# Editing a nanobody against a plasmid stabilization protein

The target is a plasmid stabilization protein, or possibly one domain of it. The site is a largely helical surface where leucine and valine side chains lie among acidic residues.

Target sequence: MIAYLTAEAESDLEQLGDYIAQDNPSRALSFVLELHDKCLSLADAPLGFPLVARFEHHGIRRRPHGNYLIFYRIDAERVNVVHILHGSMEYTHLLFEE

Starting nanobody (VHH): QLQLVESGGGLVQPGGSLRLSCEASGFTSDDPYYGWYRQAPGKQRELVAFIGAGGLALYADSVKGRFTISRDNAKNTVYLQMNSLRPEDTAIYYCATSRPGYSILDEDYTYWGKGTPVTVSS

Predicted complex (target, then binder):
């Protein structure tokens, strides 16, 4: 099984990298690559993290890393990372509404 | 068998430009991600640019705004456009990729080219 990032998740990575770089430009690249690595490693244990509570029927799971949350879904033969968001965000609207 | 062949290096004056190419062969149908690393004499090898399978491009702070990574999946080729070159950009530049699903930082699953030298000097 292989993990992939959607265009939205790649955009999330770019944006959070730009945000971190405002205060820590030398660390932004390494942290984004840590998050990217955590996304890829989901393929090793795709059921290892819980479904988002109260929205379990959507099939979206969340993996924490630092202050960020990796949201993913298992679609047939692949793990699809759909978003990577700061844990303080109100993400249910983004993930589960129109 | 997987091979990465870099080209496009050379001698250039400060402020000049070079375009590096890395042709990948021996891949299956999967679209890998790539990194460009550089190593100056006496220094550790450092990642300067990364391109994801979906086109996410990331840069080390020291080259951001001057270097552009891109890929042509039909040719299995990745490029590094280096503009506004400085003497501190002098290094051997290596193309790297990983087995699908593995981090480019995991050396056990990373494939390296032999490198192309870049010298920025008056």
């Amino acid at each position: 099984m292989i993990a992939y990032l959607t265009a939205e998740a790649e955009s999330d990575l770019e944006q959070l990298g730009d945000y971190i770089a405002q205060d820590n430009p030398s660390r932004a690249l390494s942290f984004v690559l840590e998050l990217h690595d955590k996304c890829l490693s989901l393929a090793d244990a795709p059921l290892g993290f819980p479904l988002v509570a109260r929205f379990e029927h959507h099939g979206i799971r969340r993996r924490p890393h630092g202050n960020y949350l990796i949201f993913y879904r298992i679609d047939a033969e692949r793990v699809n990372v759909v978003h990577i968001l700061h844990g303080s965000m109100e993400y249910t609207h983004l993930l589960f509404e129109e | 068998q997987l091979q990465l062949v870099e080209s496009g290096g050379g001698l250039v004056q400060p402020g000049g430009s070079l375009r590096l190419s890395c042709e990948a062969s021996g891949f299956t149908s999967d679209d890998p991600y790539y990194g460009w690393y550089r190593q100056a004499p006496g220094k550790q090898r450092e990642l300067v640019a990364f391109i994801g399978a979906g086109g996410l491009a990331l840069y080390a702070d020291s080259v951001k705004g001057r270097f552009t990574i891109s890929r042509d999946n039909a040719k299995n080729t990745v490029y590094l456009q280096m503009n506004s070159l400085r003497p501190e950009d002098t290094a051997i530049y290596y193309c790297a990729t990983s087995r699908p699903g593995y981090s480019i930082l995991d050396e056990d699953y990373t494939y390296w080219g032999k490198g192309t030298p870049v010298t920025v000097s008056s």

All structures and binding outcomes here are computed predictions, not measurements. Numbering is sequential along each chain and follows no antibody scheme. Each trial is built on and compared with the template, the best design so far.

At the start, the binder's CDR2 makes backbone hydrogen bonds from Gly54 and Leu56 to target Glu10. Binder Tyr33, Phe50, Leu56, Leu58 and Leu105 cover a mostly nonpolar surface that includes target Leu13, Leu29, Val32, Leu33, His36 and Leu40. Binder Asp61 meets target Pro25, and binder Ser103 meets target Asp37.

## Around target Asp37, Glu10 and His36

Trial 1 puts histidine in place of binder Ser103, in CDR3. For this variant, the predicted interface is worse. Serine rests against target Asp37, whereas with histidine the binder has no reliable placement. The ring may be too bulky for the space beside the aspartate, though there are no dependable new contacts to confirm this. Ser103 stays.

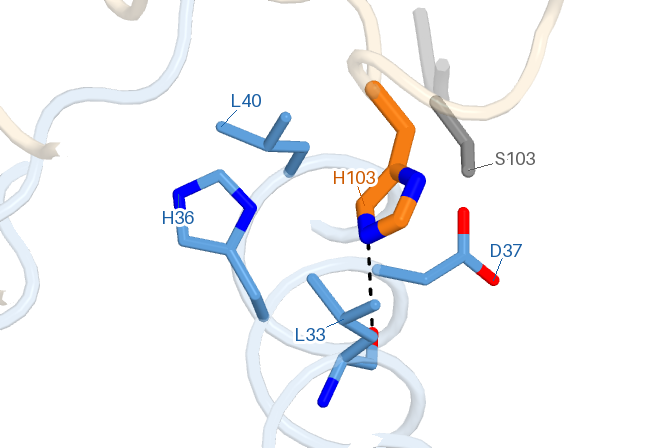
Histidine (orange) in place of binder Ser103 (gray), with target Leu33, His36, Asp37 and Leu40 in blue. Only one of the repeated predictions is pictured each time, with dashes for its possible hydrogen bonds; the text follows the consensus of the predictions, so the two can differ.

Trial 2 puts aspartate in place of binder Gly54, in CDR2. The modelled association is disfavored relative to the template. The glycine backbone bonds to target Glu10, and the variant's position on the target is uncertain. Repulsion is a plausible cause, since the edit brings a carboxylate to the part of the loop that holds a glutamate. The edit is dropped.

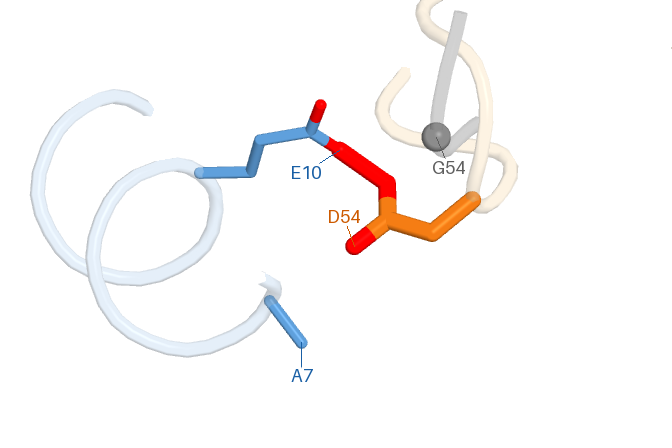
Aspartate in place of binder Gly54, with target Ala7 and Glu10.

Trial 3 combines phenylalanine in place of binder Tyr33, in CDR1, with tyrosine in place of Phe50, in CDR2. The pair greatly impairs predicted binding. In the template, Tyr33 lies against target His36 and Leu40, and Phe50 against target Leu33 and His36. The variant finds no convincing binding mode. One ring loses a hydroxyl and the other gains one, which could remove a useful polar group or bury an unwanted one. Neither edit can be blamed alone, and both are dropped.

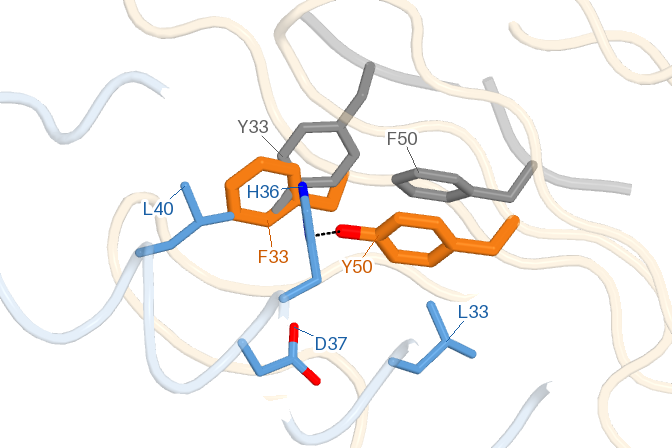
Tyrosine in place of binder Phe50 and phenylalanine in place of Tyr33, with target Leu33, His36, Asp37 and Leu40.

Trial 4 puts glutamate in place of binder Gly52, in CDR2. In the prediction, this appears to compromise binding severely. Glycine only grazes target Glu10, and with glutamate the binder cannot be placed with confidence. The new side chain adds both bulk and a like charge near that target residue, and either could unsettle the loop. Gly52 stays.

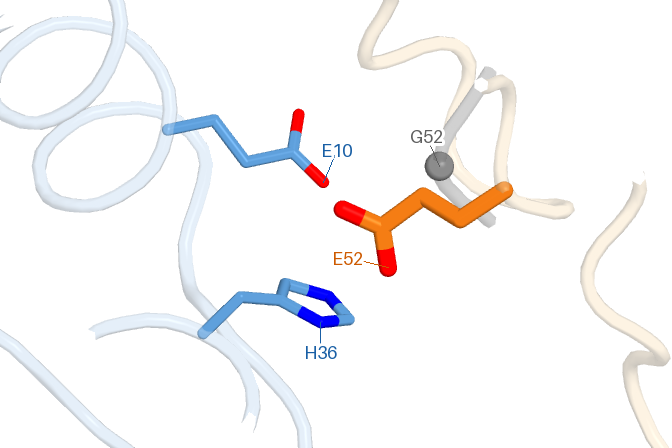
Glutamate in place of binder Gly52, with target Glu10 and His36.

Trial 5 combines glutamine in place of binder Tyr33 with isoleucine in place of Leu58, in CDR2. As a result, predicted affinity is neither clearly gained nor lost. Glutamine gives up the tyrosine's contact with target Leu40 and only brushes His36. Isoleucine keeps target Val32 and Leu33 but loses Leu29.

The binder also shifts. Its Leu105 picks up target Ser30, its Gly54 loses the bond to target Glu10, and its Leu56 leaves target Leu13 and Glu14. These changes, mostly losses, do not explain the even outcome. The starting design remains the template.

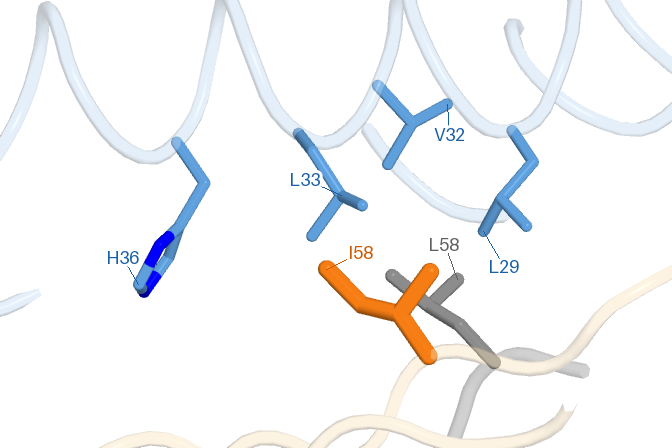
Isoleucine in place of binder Leu58, with target Leu29, Val32, Leu33 and His36.

## CDR1 and the CDR2 turn

Trial 6 puts tyrosine in place of binder Asp31, in CDR1. This variant is predicted to bind better. Neither residue makes a lasting contact with the target, so direct contacts do not account for the gain. Removing a negative charge might help against an acidic site, or the ring might steady the loop, but both ideas are conjecture. Tyr31 enters the template.

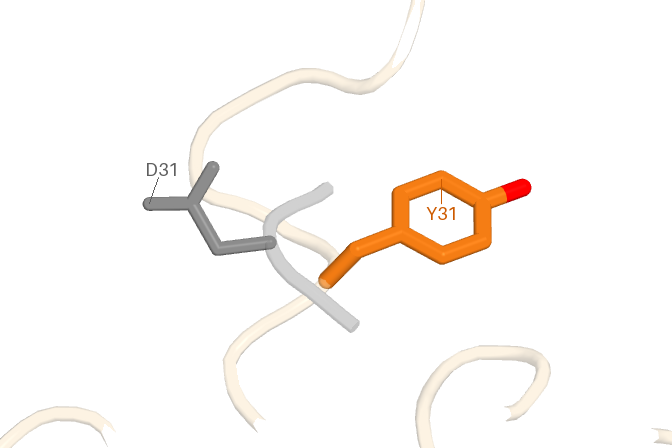
Tyrosine in place of binder Asp31, with no target residue near enough to be drawn.

Trial 7 puts tyrosine in place of binder Gly54. The computed association is strongly favored over the template. Glycine offers only its backbone hydrogen bond to target Glu10. Tyrosine keeps that bond and lays its side chain against target Thr6, Ala7 and Glu10. The likely benefit is extra buried surface without the negative charge that aspartate brings here. The template now carries Tyr31 and Tyr54.

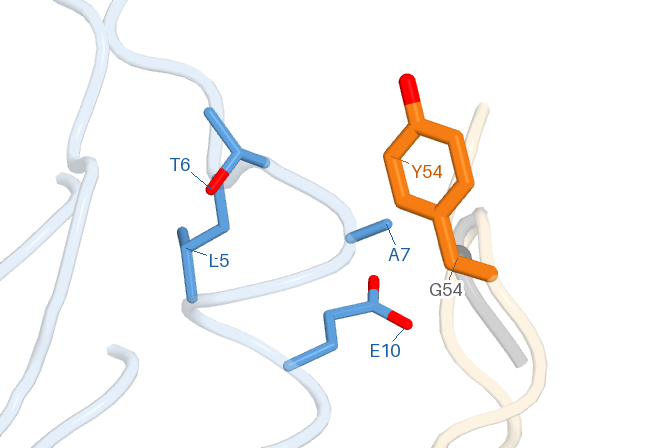
Tyrosine in place of binder Gly54, with target Leu5, Thr6, Ala7 and Glu10.

Trial 8 puts isoleucine in place of binder Thr28, in CDR1. The edit appears neutral for predicted binding. Neither side chain engages the target consistently, so the added hydrophobic surface presumably has nothing there to cover. Thr28 stays.

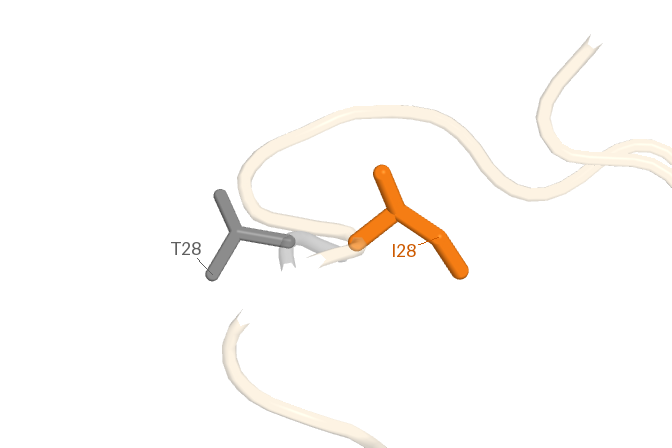
Isoleucine in place of binder Thr28, with no target residue within drawing range.

## Around target Leu40 and Leu33

Trial 9 combines methionine in place of binder Ala53, in CDR2, with tyrosine in place of Gly101, in CDR3. As a result, much predicted affinity is lost. Position 53 keeps its backbone hydrogen bond to target Glu10. Where glycine skims target Ile2 and Leu40, tyrosine bonds to the backbone of target Met1 and leans on Ala43. Binder Phe50 also regains contact with target His36, and binder Ser103 gains a backbone hydrogen bond to target Asp37.

The added contacts do not explain the loss. Fitting either larger residue may strain its loop, but the trial cannot separate them. Both edits are dropped.

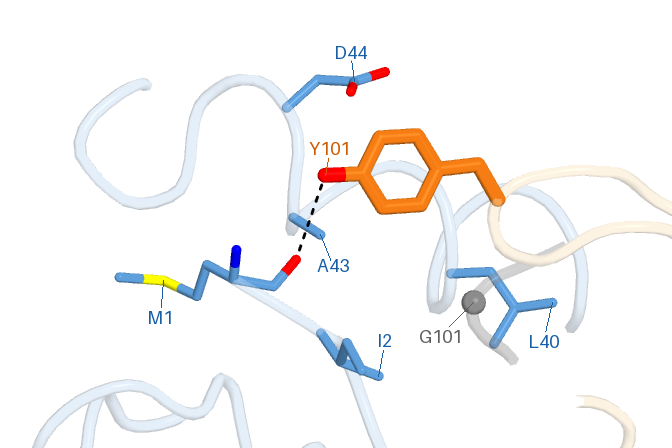
Tyrosine in place of binder Gly101, with target Met1, Ile2, Leu40, Ala43 and Asp44.

Trial 10 puts alanine in place of binder Phe50. For this variant, the modelled interface is far worse. The phenyl ring sits against target Leu33, while alanine keeps no regular contact. Binder Leu58 also loses target Leu33, and binder Tyr33 loses target Leu40 despite gaining a hydrogen bond to His36. The ring therefore seems to support the hydrophobic packing around it as well as supplying its own. Phe50 stays.

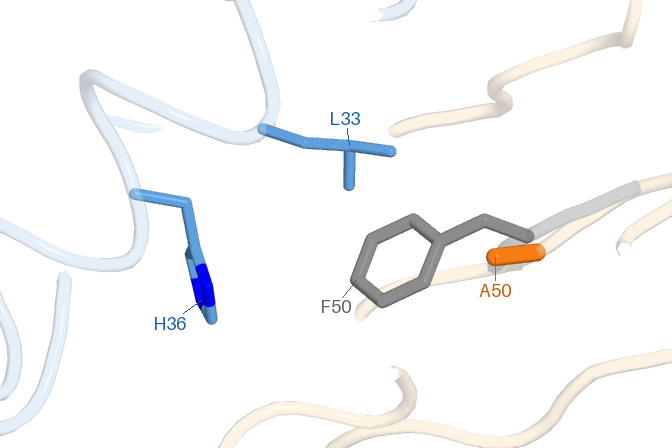
Alanine in place of binder Phe50, with target Leu33 and His36.

Trial 11 puts phenylalanine in place of binder Leu105, in CDR3. The predicted association is disfavored relative to the template. Both side chains meet target Leu33, so the contacts give no clear reason. A branched aliphatic group may fit against that leucine more comfortably than a larger, flat ring. The edit is dropped.

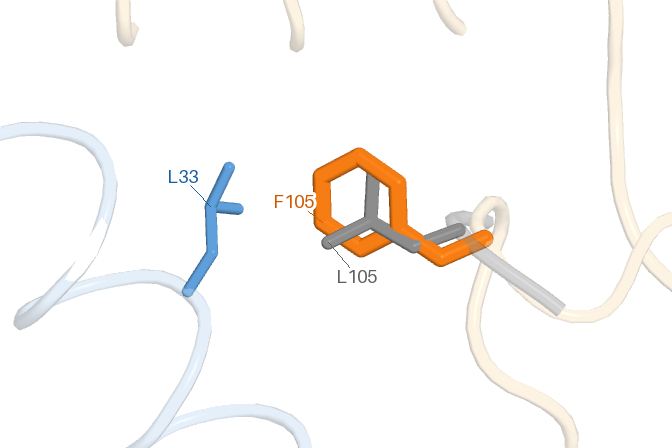
Phenylalanine in place of binder Leu105, with target Leu33.

## The target's N-terminal stretch

Trial 12 puts leucine in place of binder Tyr54. The edit is worth a look because it sharply impairs predicted binding. Like tyrosine, leucine touches target Thr6, Ala7 and Glu10 and retains the backbone bond to Glu10. Reaching these residues is evidently not enough. This partly polar patch may prefer the longer reach, flat face or hydroxyl of tyrosine, which stays.

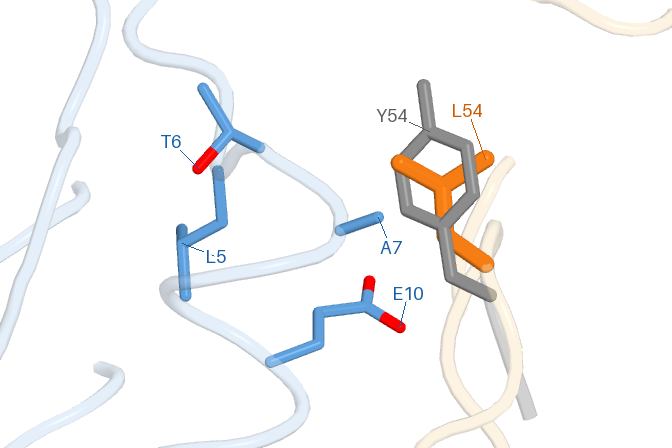
Leucine in place of binder Tyr54, with target Leu5, Thr6, Ala7 and Glu10.

Trial 13 combines leucine in place of binder Gly101 with tryptophan in place of Tyr102, both in CDR3. As modelled, the pair appears to compromise binding badly. In the template, both positions lightly touch target Leu40, and Gly101 also grazes target Ile2. The variant has no trustworthy pose, so its apparent neighbours mean little. The extra bulk may disturb the loop, though the share of each edit is unknown. Neither is kept.

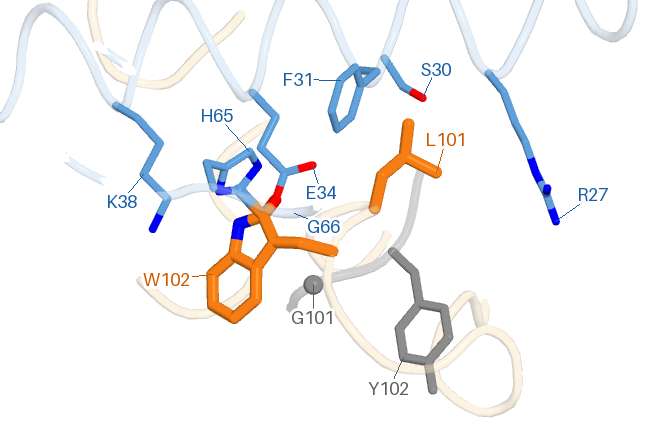
Tryptophan in place of binder Tyr102 and leucine in place of Gly101, with the old binder laid onto the new pose and target Arg27, Ser30, Phe31, Glu34, Lys38, His65 and Gly66 drawn.

Trial 14 puts alanine in place of binder Gly101. As a result, predicted affinity is lost. The faint contacts with target Ile2 and Leu40 are unchanged and offer no explanation. The loop may need a backbone shape that glycine adopts most easily, an inference that also fits the paired trials with tyrosine and leucine here. Gly101 stays.

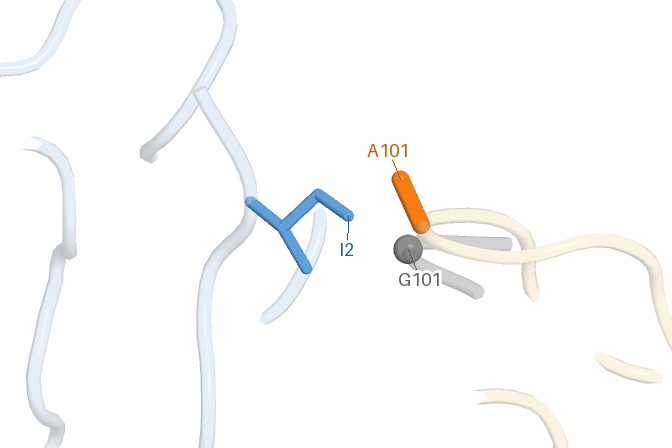
Alanine in place of binder Gly101, with target Ile2.

## The helices bearing target Glu10 and Leu33

Trial 15 combines lysine in place of binder Ala57, in CDR2, with isoleucine in place of Leu105. For this variant, the computed interface is better. Alanine has no persistent target contact, while lysine just reaches target Glu14. Isoleucine keeps the leucine's contact with target Leu33. Attraction to the acidic surface, a closer aliphatic fit, or both could be responsible, and neither edit is tested alone. Lys57 and Ile105 join the template together.

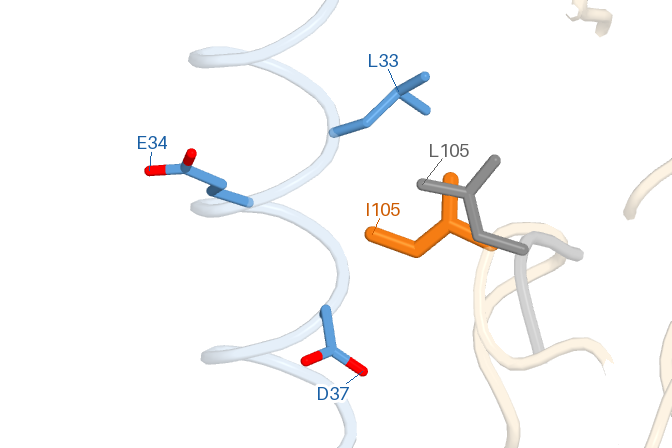
Isoleucine in place of binder Leu105, with target Leu33, Glu34 and Asp37.

Trial 16 puts asparagine in place of binder Gly52. The predicted association is strongly disfavored relative to the template. Glycine lies just within reach of target Glu10, and with asparagine the binder's placement becomes unreliable. Asparagine is uncharged, so repulsion cannot account for both this result and the one with glutamate. Lack of room or a need for glycine's backbone freedom would fit both. Gly52 stays.

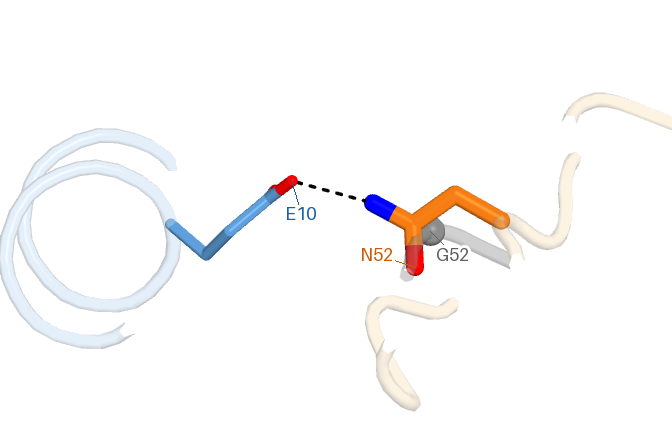
Asparagine in place of binder Gly52, with target Glu10.

Trial 17 puts arginine in place of binder Tyr54. In the prediction, the edit appears roughly neutral. Arginine preserves the contacts with target Thr6, Ala7 and Glu10, including the backbone bond, and binder Gly55 adds its own backbone hydrogen bond to Glu10. Arginine and tyrosine are both long, with flat groups and hydrogen bond donors at their ends. That may be why they suit this patch better than glycine, aspartate or leucine. With no clear gain, Tyr54 stays.

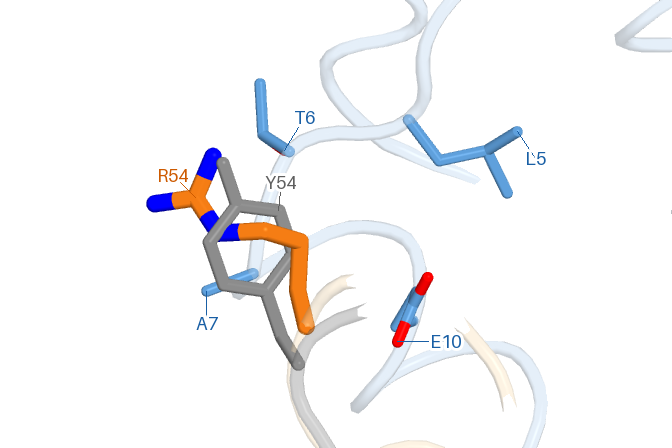
Arginine in place of binder Tyr54, with target Leu5, Thr6, Ala7 and Glu10.

Trial 18 combines lysine in place of binder Tyr33 with valine in place of Ala53. As a result, predicted affinity falls steeply. Lysine keeps the tyrosine's contact with target His36 but loses Leu40, and binder Phe50 comes off target Leu33. Valine retains the backbone bond to target Glu10, and binder Gly55 gains one. Thinner hydrophobic packing is a possible cause, but the Gln33 variant also loses target Leu40 without a net penalty, so crowding from valine may matter too. Both edits are dropped.

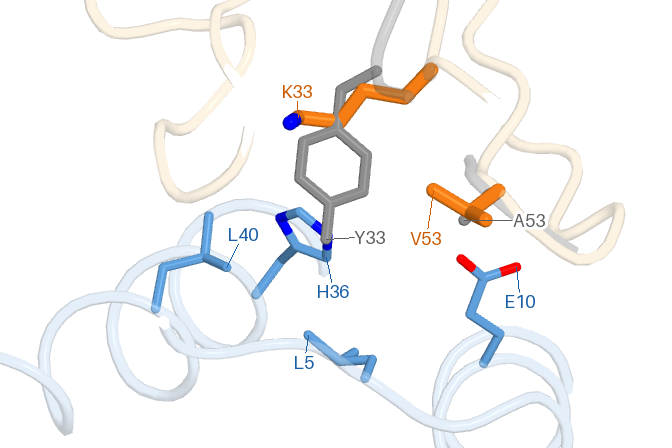
Lysine in place of binder Tyr33 and valine in place of Ala53, with target Leu5, Glu10, His36 and Leu40.

## The whole interface

The best design is the template from trial 15. It carries tyrosine in place of both Asp31 and Gly54, lysine in place of Ala57, and isoleucine in place of Leu105. It is predicted to bind far better than the start, and its interface is modelled with confidence.

Final sequence: QLQLVESGGGLVQPGGSLRLSCEASGFTSDYPYYGWYRQAPGKQRELVAFIGAYGLKLYADSVKGRFTISRDNAKNTVYLQMNSLRPEDTAIYYCATSRPGYSIIDEDYTYWGKGTPVTVSS

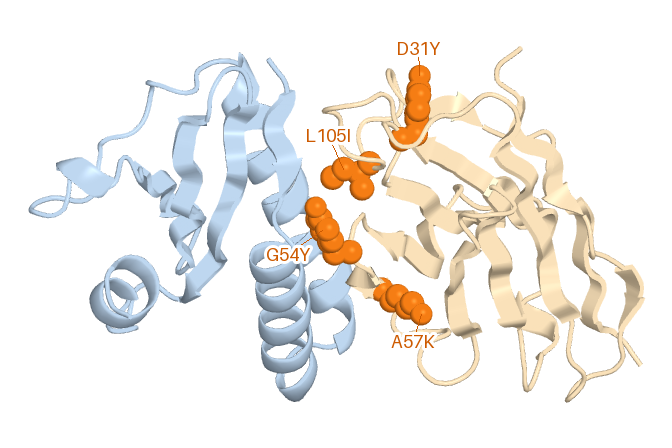
The final complex, with the target in pale blue, the binder in pale orange and the side chains that differ from the start as orange spheres.

The predictions favor a CDR2 that holds target Glu10 through the backbone of binder positions 53, 54 and 56. Position 54 does best with tyrosine or arginine spread over target Thr6, Ala7 and Glu10. They also favor tyrosine over aspartate at binder position 31, outside the contact surface, and Lys57 paired with Ile105.

Across the nonpolar surface, the favored binder gathers hydrophobic Phe50, Leu58, Ile105 and framework Leu47 around target Leu33. Binder Leu56 covers target Leu13, and binder Tyr33 covers target His36 and Leu40, although no trial isolates that tyrosine's contribution. At the rim, binder Ser103 meets target Asp37, framework Asp61 meets target Pro25, and framework Lys64 forms a salt bridge with target Asp18.

The predictions argue against replacing binder Gly52 or Gly101, shrinking Phe50 to alanine, or using aspartate or leucine at 54, histidine at 103 or phenylalanine at 105. Larger residues at 53 are also suspect, though they are tested only alongside other edits.